# A nanobody against a helical site on a Streptomyces protein

This site posed the problem of binding a surface on which charged side chains lie among aromatic and small nonpolar ones. Covering nonpolar groups is generally favorable, but a charge stripped of water needs a partner in return. The target was a dATP/dGTP diphosphohydrolase N-terminal domain-containing protein from Streptomyces, and the binder was a 120-residue nanobody. All structures and outcomes described here came from computation, and none was measured.

Target sequence: MTEAKTTKRPARKAAPVTTILTNVKSTHRTVADKQMPIGGGLNPVKAQRYFAEEADRWAFIKVSRDKAGMPGWDAELLEQLYYALASTDDPETAKFHLENVAAYAVAAIEQLDREAR

Starting nanobody: EVQLVESGGGLVQAGGSLRLSCAASGFSLRGQQSTWYRQAPGKEREWVAAIMRFGTIYYADSVKGRFTISRDNSKNTVYLQMNSLKPEDTAVYYCNVLSRNRDGGTQNYWGQGTQVTVSS

Structure prediction before any mutation:
Amino acid sequence: MTEAKTTKRPARKAAPVTTILTNVKSTHRTVADKQMPIGGGLNPVKAQRYFAEEADRWAFIKVSRDKAGMPGWDAELLEQLYYALASTDDPETAKFHLENVAAYAVAAIEQLDREAR
Amino acid sequence: EVQLVESGGGLVQAGGSLRLSCAASGFSLRGQQSTWYRQAPGKEREWVAAIMRFGTIYYADSVKGRFTISRDNSKNTVYLQMNSLKPEDTAVYYCNVLSRNRDGGTQNYWGQGTQVTVSS
Repeated sequence: MTEAKTTKRPARKAAPVTTILTNVKSTHRTVADKQMPIGGGLNPVKAQRYFAEEADRWAFIKVSRDKAGMPGWDAELLEQLYYALASTDDPETAKFHLENVAAYAVAAIEQLDREAR
Repeated sequence: EVQLVESGGGLVQAGGSLRLSCAASGFSLRGQQSTWYRQAPGKEREWVAAIMRFGTIYYADSVKGRFTISRDNSKNTVYLQMNSLKPEDTAVYYCNVLSRNRDGGTQNYWGQGTQVTVSS
């Protein structure tokens, strides 16, 4: 016997991801009109080299942490952020890594919420 | 078909040298994270040397100053030059490549290993 779909069920509480994204949208509104470059500052070539070196360093830190059984969202986020900043001459690659930063930040917030319970 | 093939292992006396090669086929090593690992009998696999996506190089403390990792993109090969070899370097050496696709997929490729034996 299958339970019939009813239109009168109480509204469900939003999933944790949906609540987090609603808060993110609210924060995005406060900066949505700003226009600025992805990065580079006064010396974009040197900045890109720095970002590439940092991306490599955080990717390597993950190797060491995985061996020790100590993974963390800090290394995941930093690796993706620096990949994005190092890839400003390839907008599709930079966008992909920034989307990962956003997704990993949501996952990290979910982890904080679990630990607060 | 994707393959990593290690070569250059063998038997050598302490103080000697060997050069290991890891030739990749079916994908490009360019811009990929490449790592040499080793595993001695009865021990856990351990990291030895790495060359990262943007070319940064790292060495484990136990091999620093004696081993040199390099990558030749034109030959699609990663090398490990091992100098001043010690009996404790005796192990099967494995090449590992972490390949990241633009669609977000990550592939972890391993070779079959090459034996290095250092006699006293």

Numbering is sequential along each chain and follows no antibody scheme. At the start, the binder's CDR2 loop made most of the contacts. Its residues 53 to 56 formed backbone hydrogen bonds with target Asp56, and its Phe54 lay against target Ala52, Ala55, Asp56, Tyr83 and Ala86. Binder Trp47, Met52 and Tyr58 surrounded target Phe60. Each round made two replacements in the running best and was compared with it.

Round 1. T56H with R102S was predicted to be harmless but no improvement, so the running best stood. In CDR2, His56 kept the hydrogen bonds that threonine had made to target Asp56 and also touched target Glu53. CDR3 position 102 had no steady contact as either residue. Threonine thus appeared dispensable at position 56.

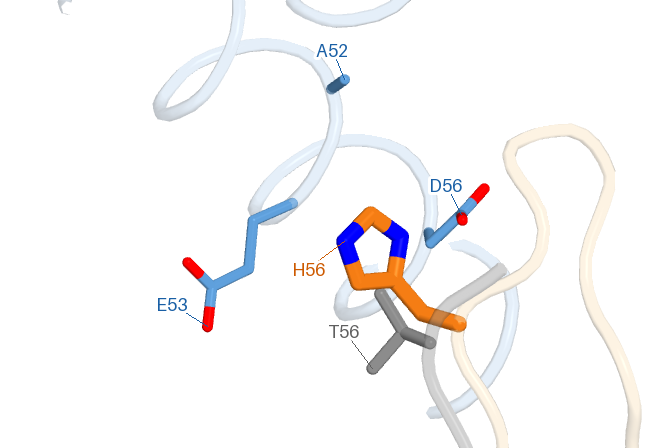
T56H near target Ala52, Glu53 and Asp56, with the old side chain gray, the new one orange and target residues blue, as in all close-ups. The close-ups each come from a single predicted structure, whose polar contacts are dashed; the text goes by what most predictions agree on, which may be fewer bonds.

Round 2. Q32K and Q33M, both in CDR1, were expected to enhance affinity and were carried forward. Gln33 had only grazed target Ala59 and Val63, whereas Met33 packed against Val63, plausibly because a flexible nonpolar chain suits that hydrophobic spot. Position 32 had no steady contact before or after, and binder Arg100 now lay near the like charge of target Lys62. Neither replacement was tested alone.

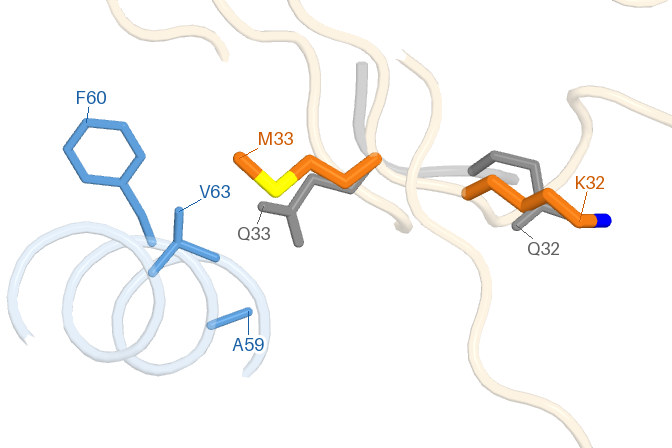
Q33M and Q32K with target Ala59, Phe60 and Val63.

Round 3. R53S with Y58R was predicted to be very harmful. Binder Arg53 had packed on target Tyr83 and hydrogen-bonded to Asp56 and His97, while binder Tyr58 had rested on target Phe60. The variant could not be placed with confidence. Shortening one side chain and swapping the other's ring for a charge probably removed too much packing.

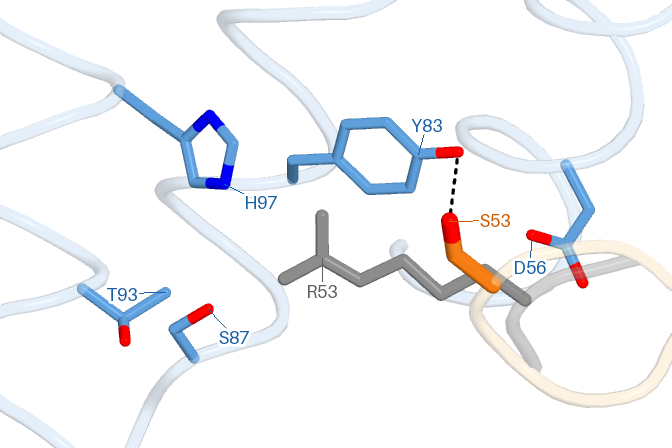
R53S with target Asp56, Tyr83, Ser87, Thr93 and His97.

Round 4. F54N with T56R was expected to reduce affinity sharply, and no reliable binding mode emerged. Asparagine is small and polar, an unlikely substitute for Phe54 among the target's alanines and Tyr83. Arg56 may also have disturbed the hydrogen bonding around target Asp56.

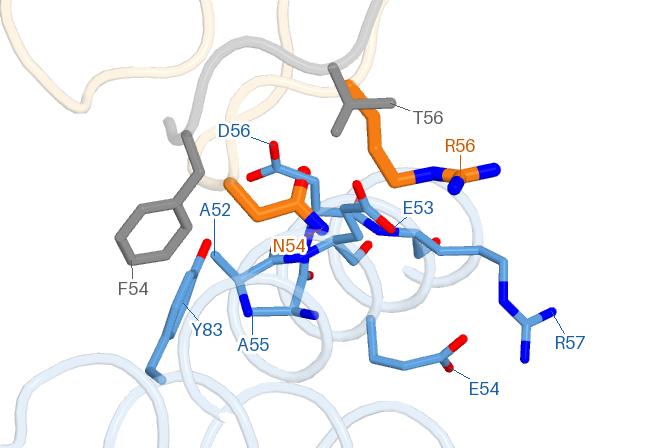
F54N and T56R laid onto the earlier pose, with target Ala52, Glu53, Ala55, Asp56, Arg57 and Tyr83.

Round 5. The pair T56P and Y58N was predicted to be strongly harmful, leaving the pose uncertain. Proline lacks the backbone NH that could donate a hydrogen bond to target Asp56, and asparagine offers no ring to target Phe60. Either could explain the result.

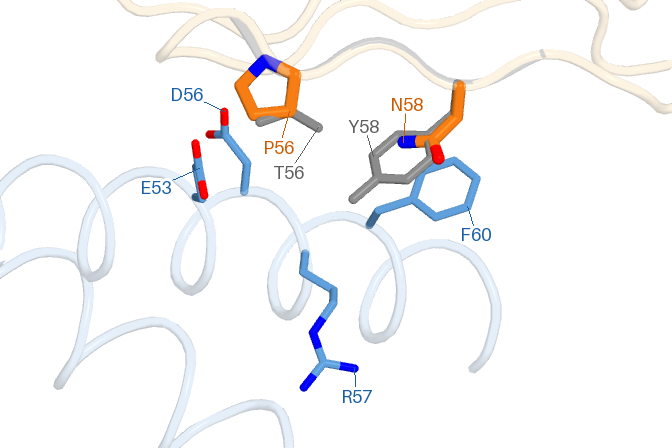
T56P and Y58N laid onto the earlier pose, with target Glu53, Asp56, Arg57 and Phe60.

Round 6. M52L with R100K was expected to leave affinity about unchanged and was not adopted. Leu52 still touched target Asp56 but lost methionine's contacts with Ala59 and Phe60. In CDR3, Lys100 kept arginine's hydrogen bond to target Tyr104 and remained near Lys62, but lost the salt bridge to Glu79. None of the lost contacts seemed essential.

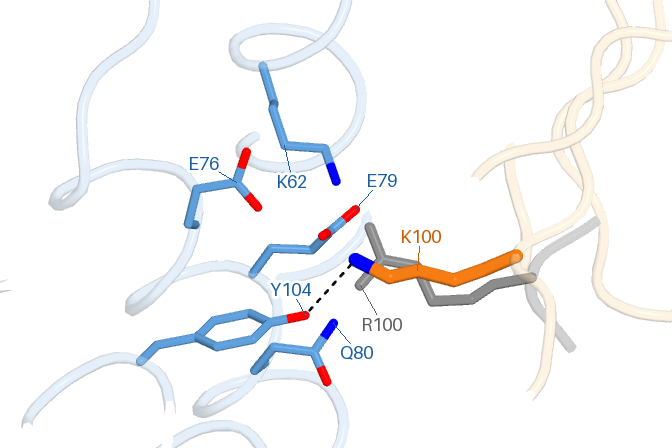
R100K with target Lys62, Glu76, Glu79, Gln80 and Tyr104.

Round 7. For T56P with Y58D, the prediction was a large reduction in affinity, with no dependable pose. Proline again removed a backbone donor beside target Asp56, while aspartate put a charge where Tyr58 had covered target Phe60. As in round 5, the two effects could not be separated.

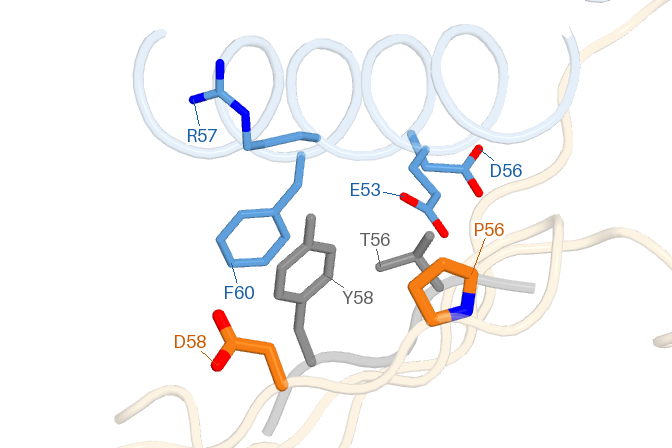
T56P and Y58D with target Glu53, Asp56, Arg57 and Phe60.

Round 8. T56A with N101D was predicted to be neutral, and the running best stayed. Ala56 lost threonine's side-chain hydrogen bond to target Asp56 but kept the backbone bond and the packing. CDR3 position 101 only brushed target Phe96 in either form. Together with round 1, this suggested that the backbone mattered more than the hydroxyl at position 56.

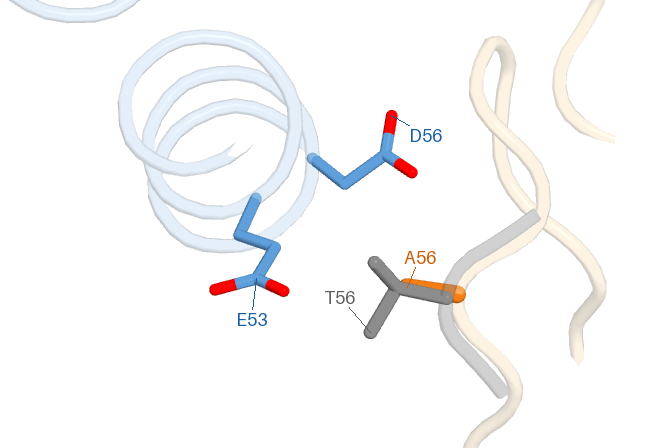
T56A with target Glu53 and Asp56.

Round 9. R53H with L98F was expected to reduce affinity. His53 retained the backbone bond to target Asp56 and the packing on Tyr83, but lost arginine's hydrogen bond to His97. In CDR3, Phe98 gave up leucine's faint contact with target Val63. The larger ring added no steady contact to offset these losses.

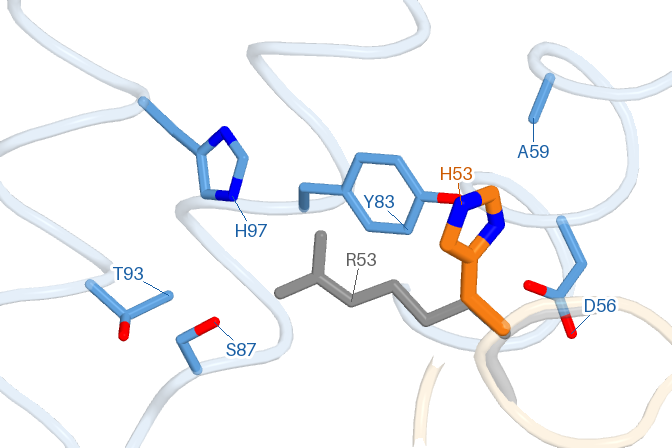
R53H with target Asp56, Ala59, Tyr83, Ser87, Thr93 and His97.

Round 10. A50L with Y58F was predicted to be very harmful. In CDR2, Leu50 packed on target Phe60, which alanine had hardly reached, and Phe58 kept tyrosine's contact with the same ring. Binder Phe54 lost contact with target Ala55, but it had done so harmlessly in round 1. Crowding by leucine was possible, though the contacts did not explain the loss.

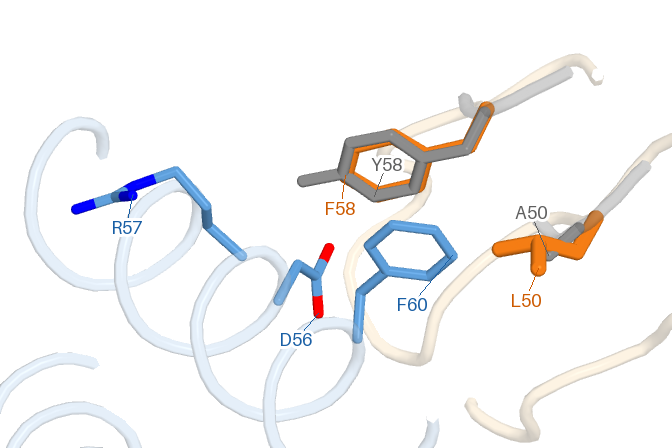
Y58F and A50L with target Asp56, Arg57 and Phe60.

Round 11. M52Q with Y58Q was expected to reduce affinity greatly, and the binder found no convincing placement. Both original side chains had packed on target Phe60, with Met52 also covering Asp56 and Ala59. Two polar amides were probably poor partners for this largely nonpolar patch.

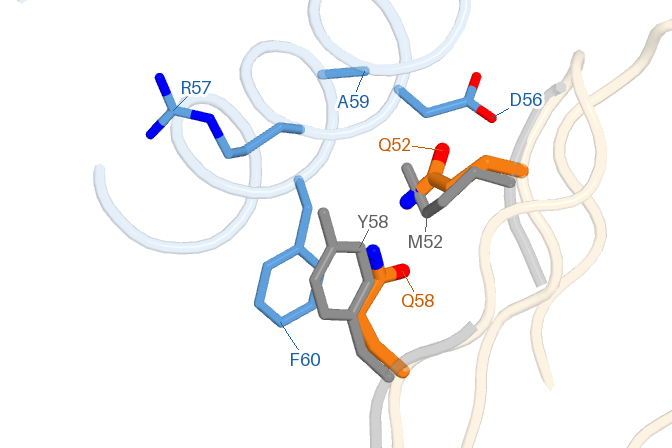
M52Q and Y58Q with target Asp56, Arg57, Ala59 and Phe60.

Round 12. G55R with Y58F was predicted to be harmless, without displacing the running best. Arg55 lost glycine's backbone bond to target Asp56 and barely met that residue. Phe58 packed on target Arg57 as well as Phe60, and binder Ala50 settled against Phe60. The tyrosine hydroxyl therefore looked unnecessary, making A50L the likelier cause of the loss in round 10.

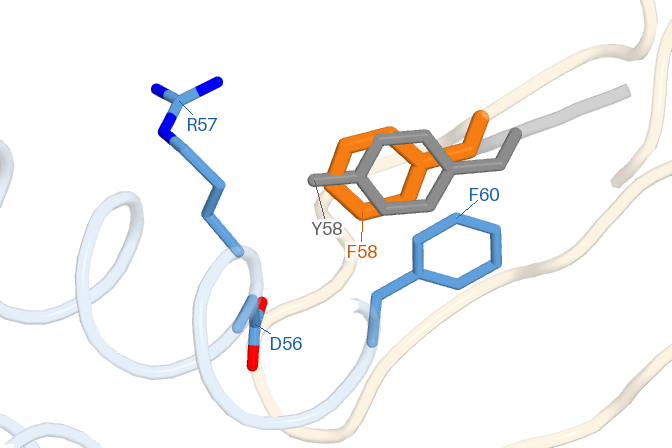
Y58F with target Asp56, Arg57 and Phe60.

Round 13. A50T with Y58Q was expected to reduce affinity severely. Thr50 made no steady contact, and Gln58 left target Phe60 to hydrogen-bond with Arg57. The pose shifted: binder Met33 moved from target Val63 to Asp56 and Phe60, binder Tyr37 replaced Trp47 against Phe60, and binder Met52 lost Asp56. The new contacts apparently did not compensate for the old arrangement.

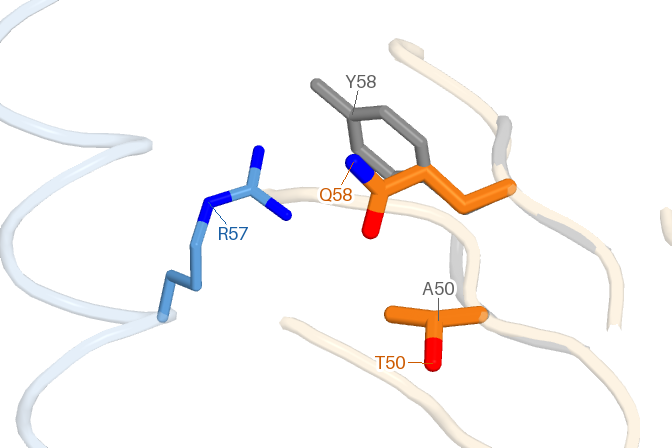
Y58Q and A50T near target Arg57, with the old binder laid onto the new pose.

Round 14. Combining M33Y with R102L was predicted to be highly harmful. Tyr33 packed on target Val63 as methionine had. Leu102 packed on target Phe96, where arginine had only skimmed Glu92, Thr93 and Phe96, and binder Phe54 lost target Ala55. These modest changes did not account for so large a drop.

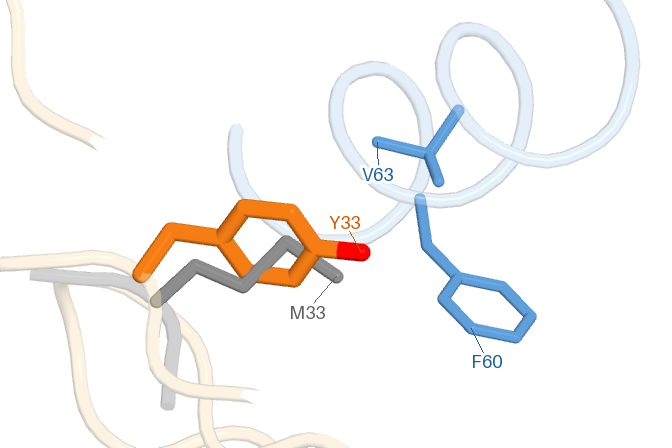
M33Y with target Phe60 and Val63.

Round 15. M33F with R53D was expected to reduce affinity. Phe33 stayed on target Val63. Asp53 kept the backbone bond to target Asp56 and the packing on Tyr83, and traded the hydrogen bond to His97 for one to Tyr83. Binder Arg100 also engaged Tyr83 and moved away from target Lys62. An acid close to target Asp56 may have been unfavorable, as may a rigid ring at position 33.

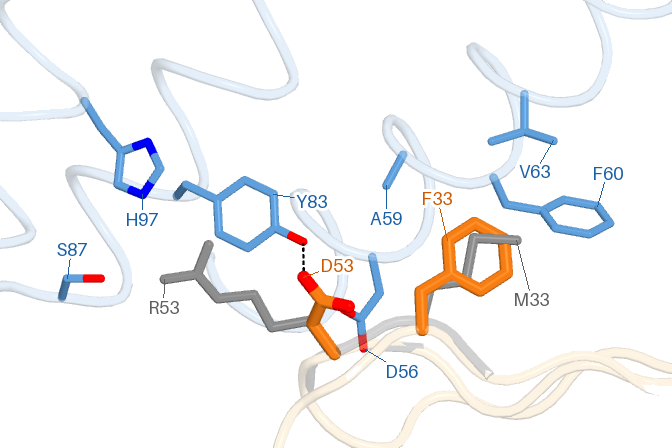
R53D and M33F with target Asp56, Ala59, Phe60, Val63, Tyr83, Ser87 and His97.

Round 16. F54W with T56Q was predicted to be very harmful and gave no trustworthy pose. Tryptophan may have been too large for the space Phe54 filled between the target's alanines and Tyr83. Position 56, beside target Asp56, had accepted histidine and alanine, which cast more suspicion on tryptophan without clearing glutamine.

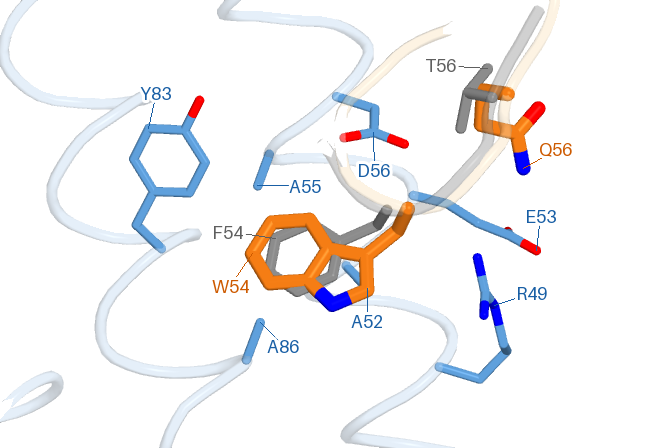
F54W and T56Q with target Arg49, Ala52, Glu53, Ala55, Asp56, Tyr83 and Ala86.

Round 17. M52F with F54H was expected to reduce affinity substantially. Phe52 touched the same target residues as methionine. His54 kept target Ala52, Tyr83 and its backbone bond to Asp56, but lost packing on Ala55, Asp56 and Ala86. Binder Arg53 also lost its backbone bond to Asp56. The smaller, more polar ring at 54 seemed to fit less well, though bulk at 52 may have contributed.

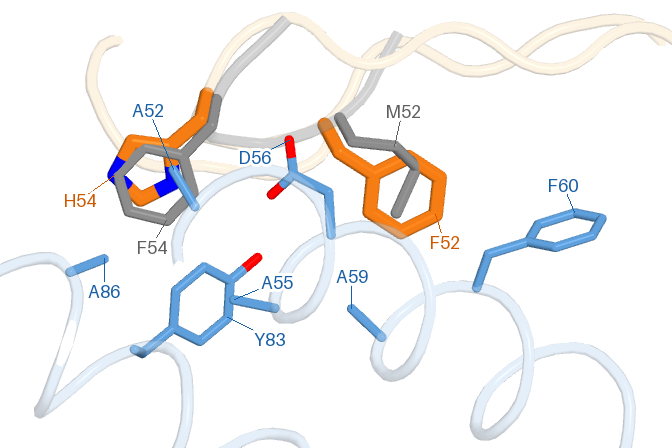
F54H and M52F with target Ala52, Ala55, Asp56, Ala59, Phe60, Tyr83 and Ala86.

Round 18. L29D with R100M was predicted to be helpful, and the variant became the running best. CDR1 position 29 had no steady contact before or after. Met100 gave up arginine's salt bridge to target Glu79 and hydrogen bond to Tyr104, left the vicinity of Lys62, and packed on Tyr83 and His97. Binder Lys32 took over the Glu79 salt bridge, itself near Lys62, and binder Met33 gained target Phe60. Adding nonpolar packing while retaining a salt bridge plausibly helped, but neither replacement was isolated.

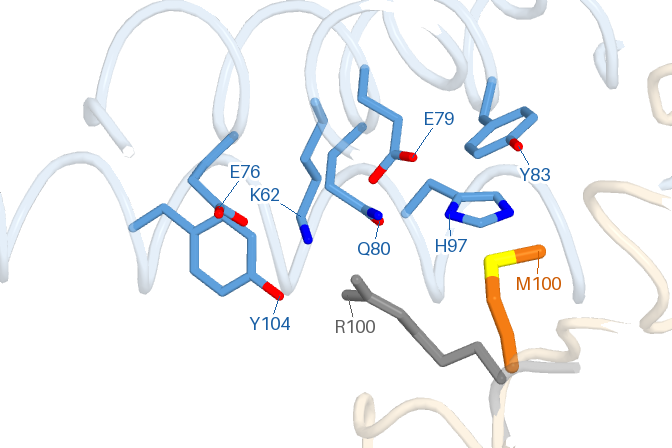
R100M with target Lys62, Glu76, Glu79, Gln80, Tyr83, His97 and Tyr104.

Round 19. M52H with G55K was predicted to be strongly harmful. His52 kept methionine's contacts, while Lys55 lost the backbone bond to target Asp56. Binder Arg53 lost its backbone bond too, and binder Met33 and Trp47 came away from target Phe60. Since arginine had been tolerated at 55, the ring at 52 was the likelier cause, echoing the loss of the same Arg53 bond in round 17.

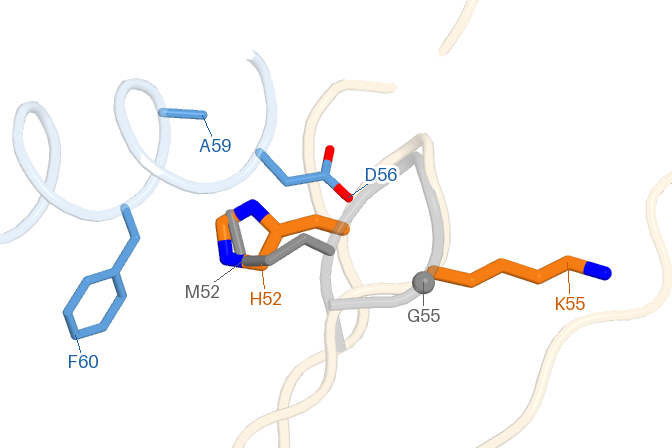
M52H and G55K with target Asp56, Ala59 and Phe60.

The overall best was the round 18 design, carrying L29D, Q32K, Q33M and R100M. It was expected to have much higher affinity than the start, and its interface was modelled with confidence.

Final nanobody: EVQLVESGGGLVQAGGSLRLSCAASGFSDRGKMSTWYRQAPGKEREWVAAIMRFGTIYYADSVKGRFTISRDNSKNTVYLQMNSLKPEDTAVYYCNVLSMNRDGGTQNYWGQGTQVTVSS

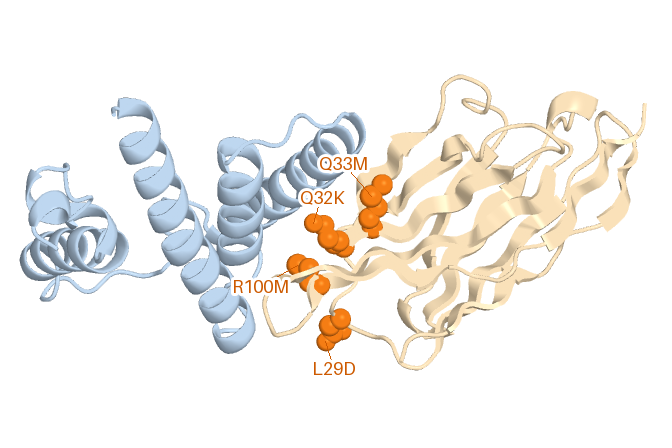
The final complex, with the target pale blue, the binder pale orange and side chains that differ from the start as orange spheres.

For this target, the predictions favored a CDR2 backbone that hydrogen-bonded to target Asp56, with binder Phe54 set among target Ala52, Ala55, Tyr83 and Ala86, and binder Arg53 against Tyr83. Around target Phe60, they favored binder Trp47, a small Ala50, methionine or leucine at 52, and tyrosine or phenylalanine at 58. Flexible methionines at binder positions 33 and 100 covered target Phe60 and Val63, and Tyr83 and His97, respectively. At the edges, binder Lys32 paired with target Glu79 and binder Tyr37 hydrogen-bonded to target Lys67. Binder positions 55 and 56 allowed some variation.

The predictions disfavored variants that replaced binder Phe54 or Arg53, enlarged position 50, or placed a ring at 33, a ring or amide at 52, proline at 56, or a nonaromatic polar side chain at 58. Because replacements always came in pairs, these cautions were inferences about each position.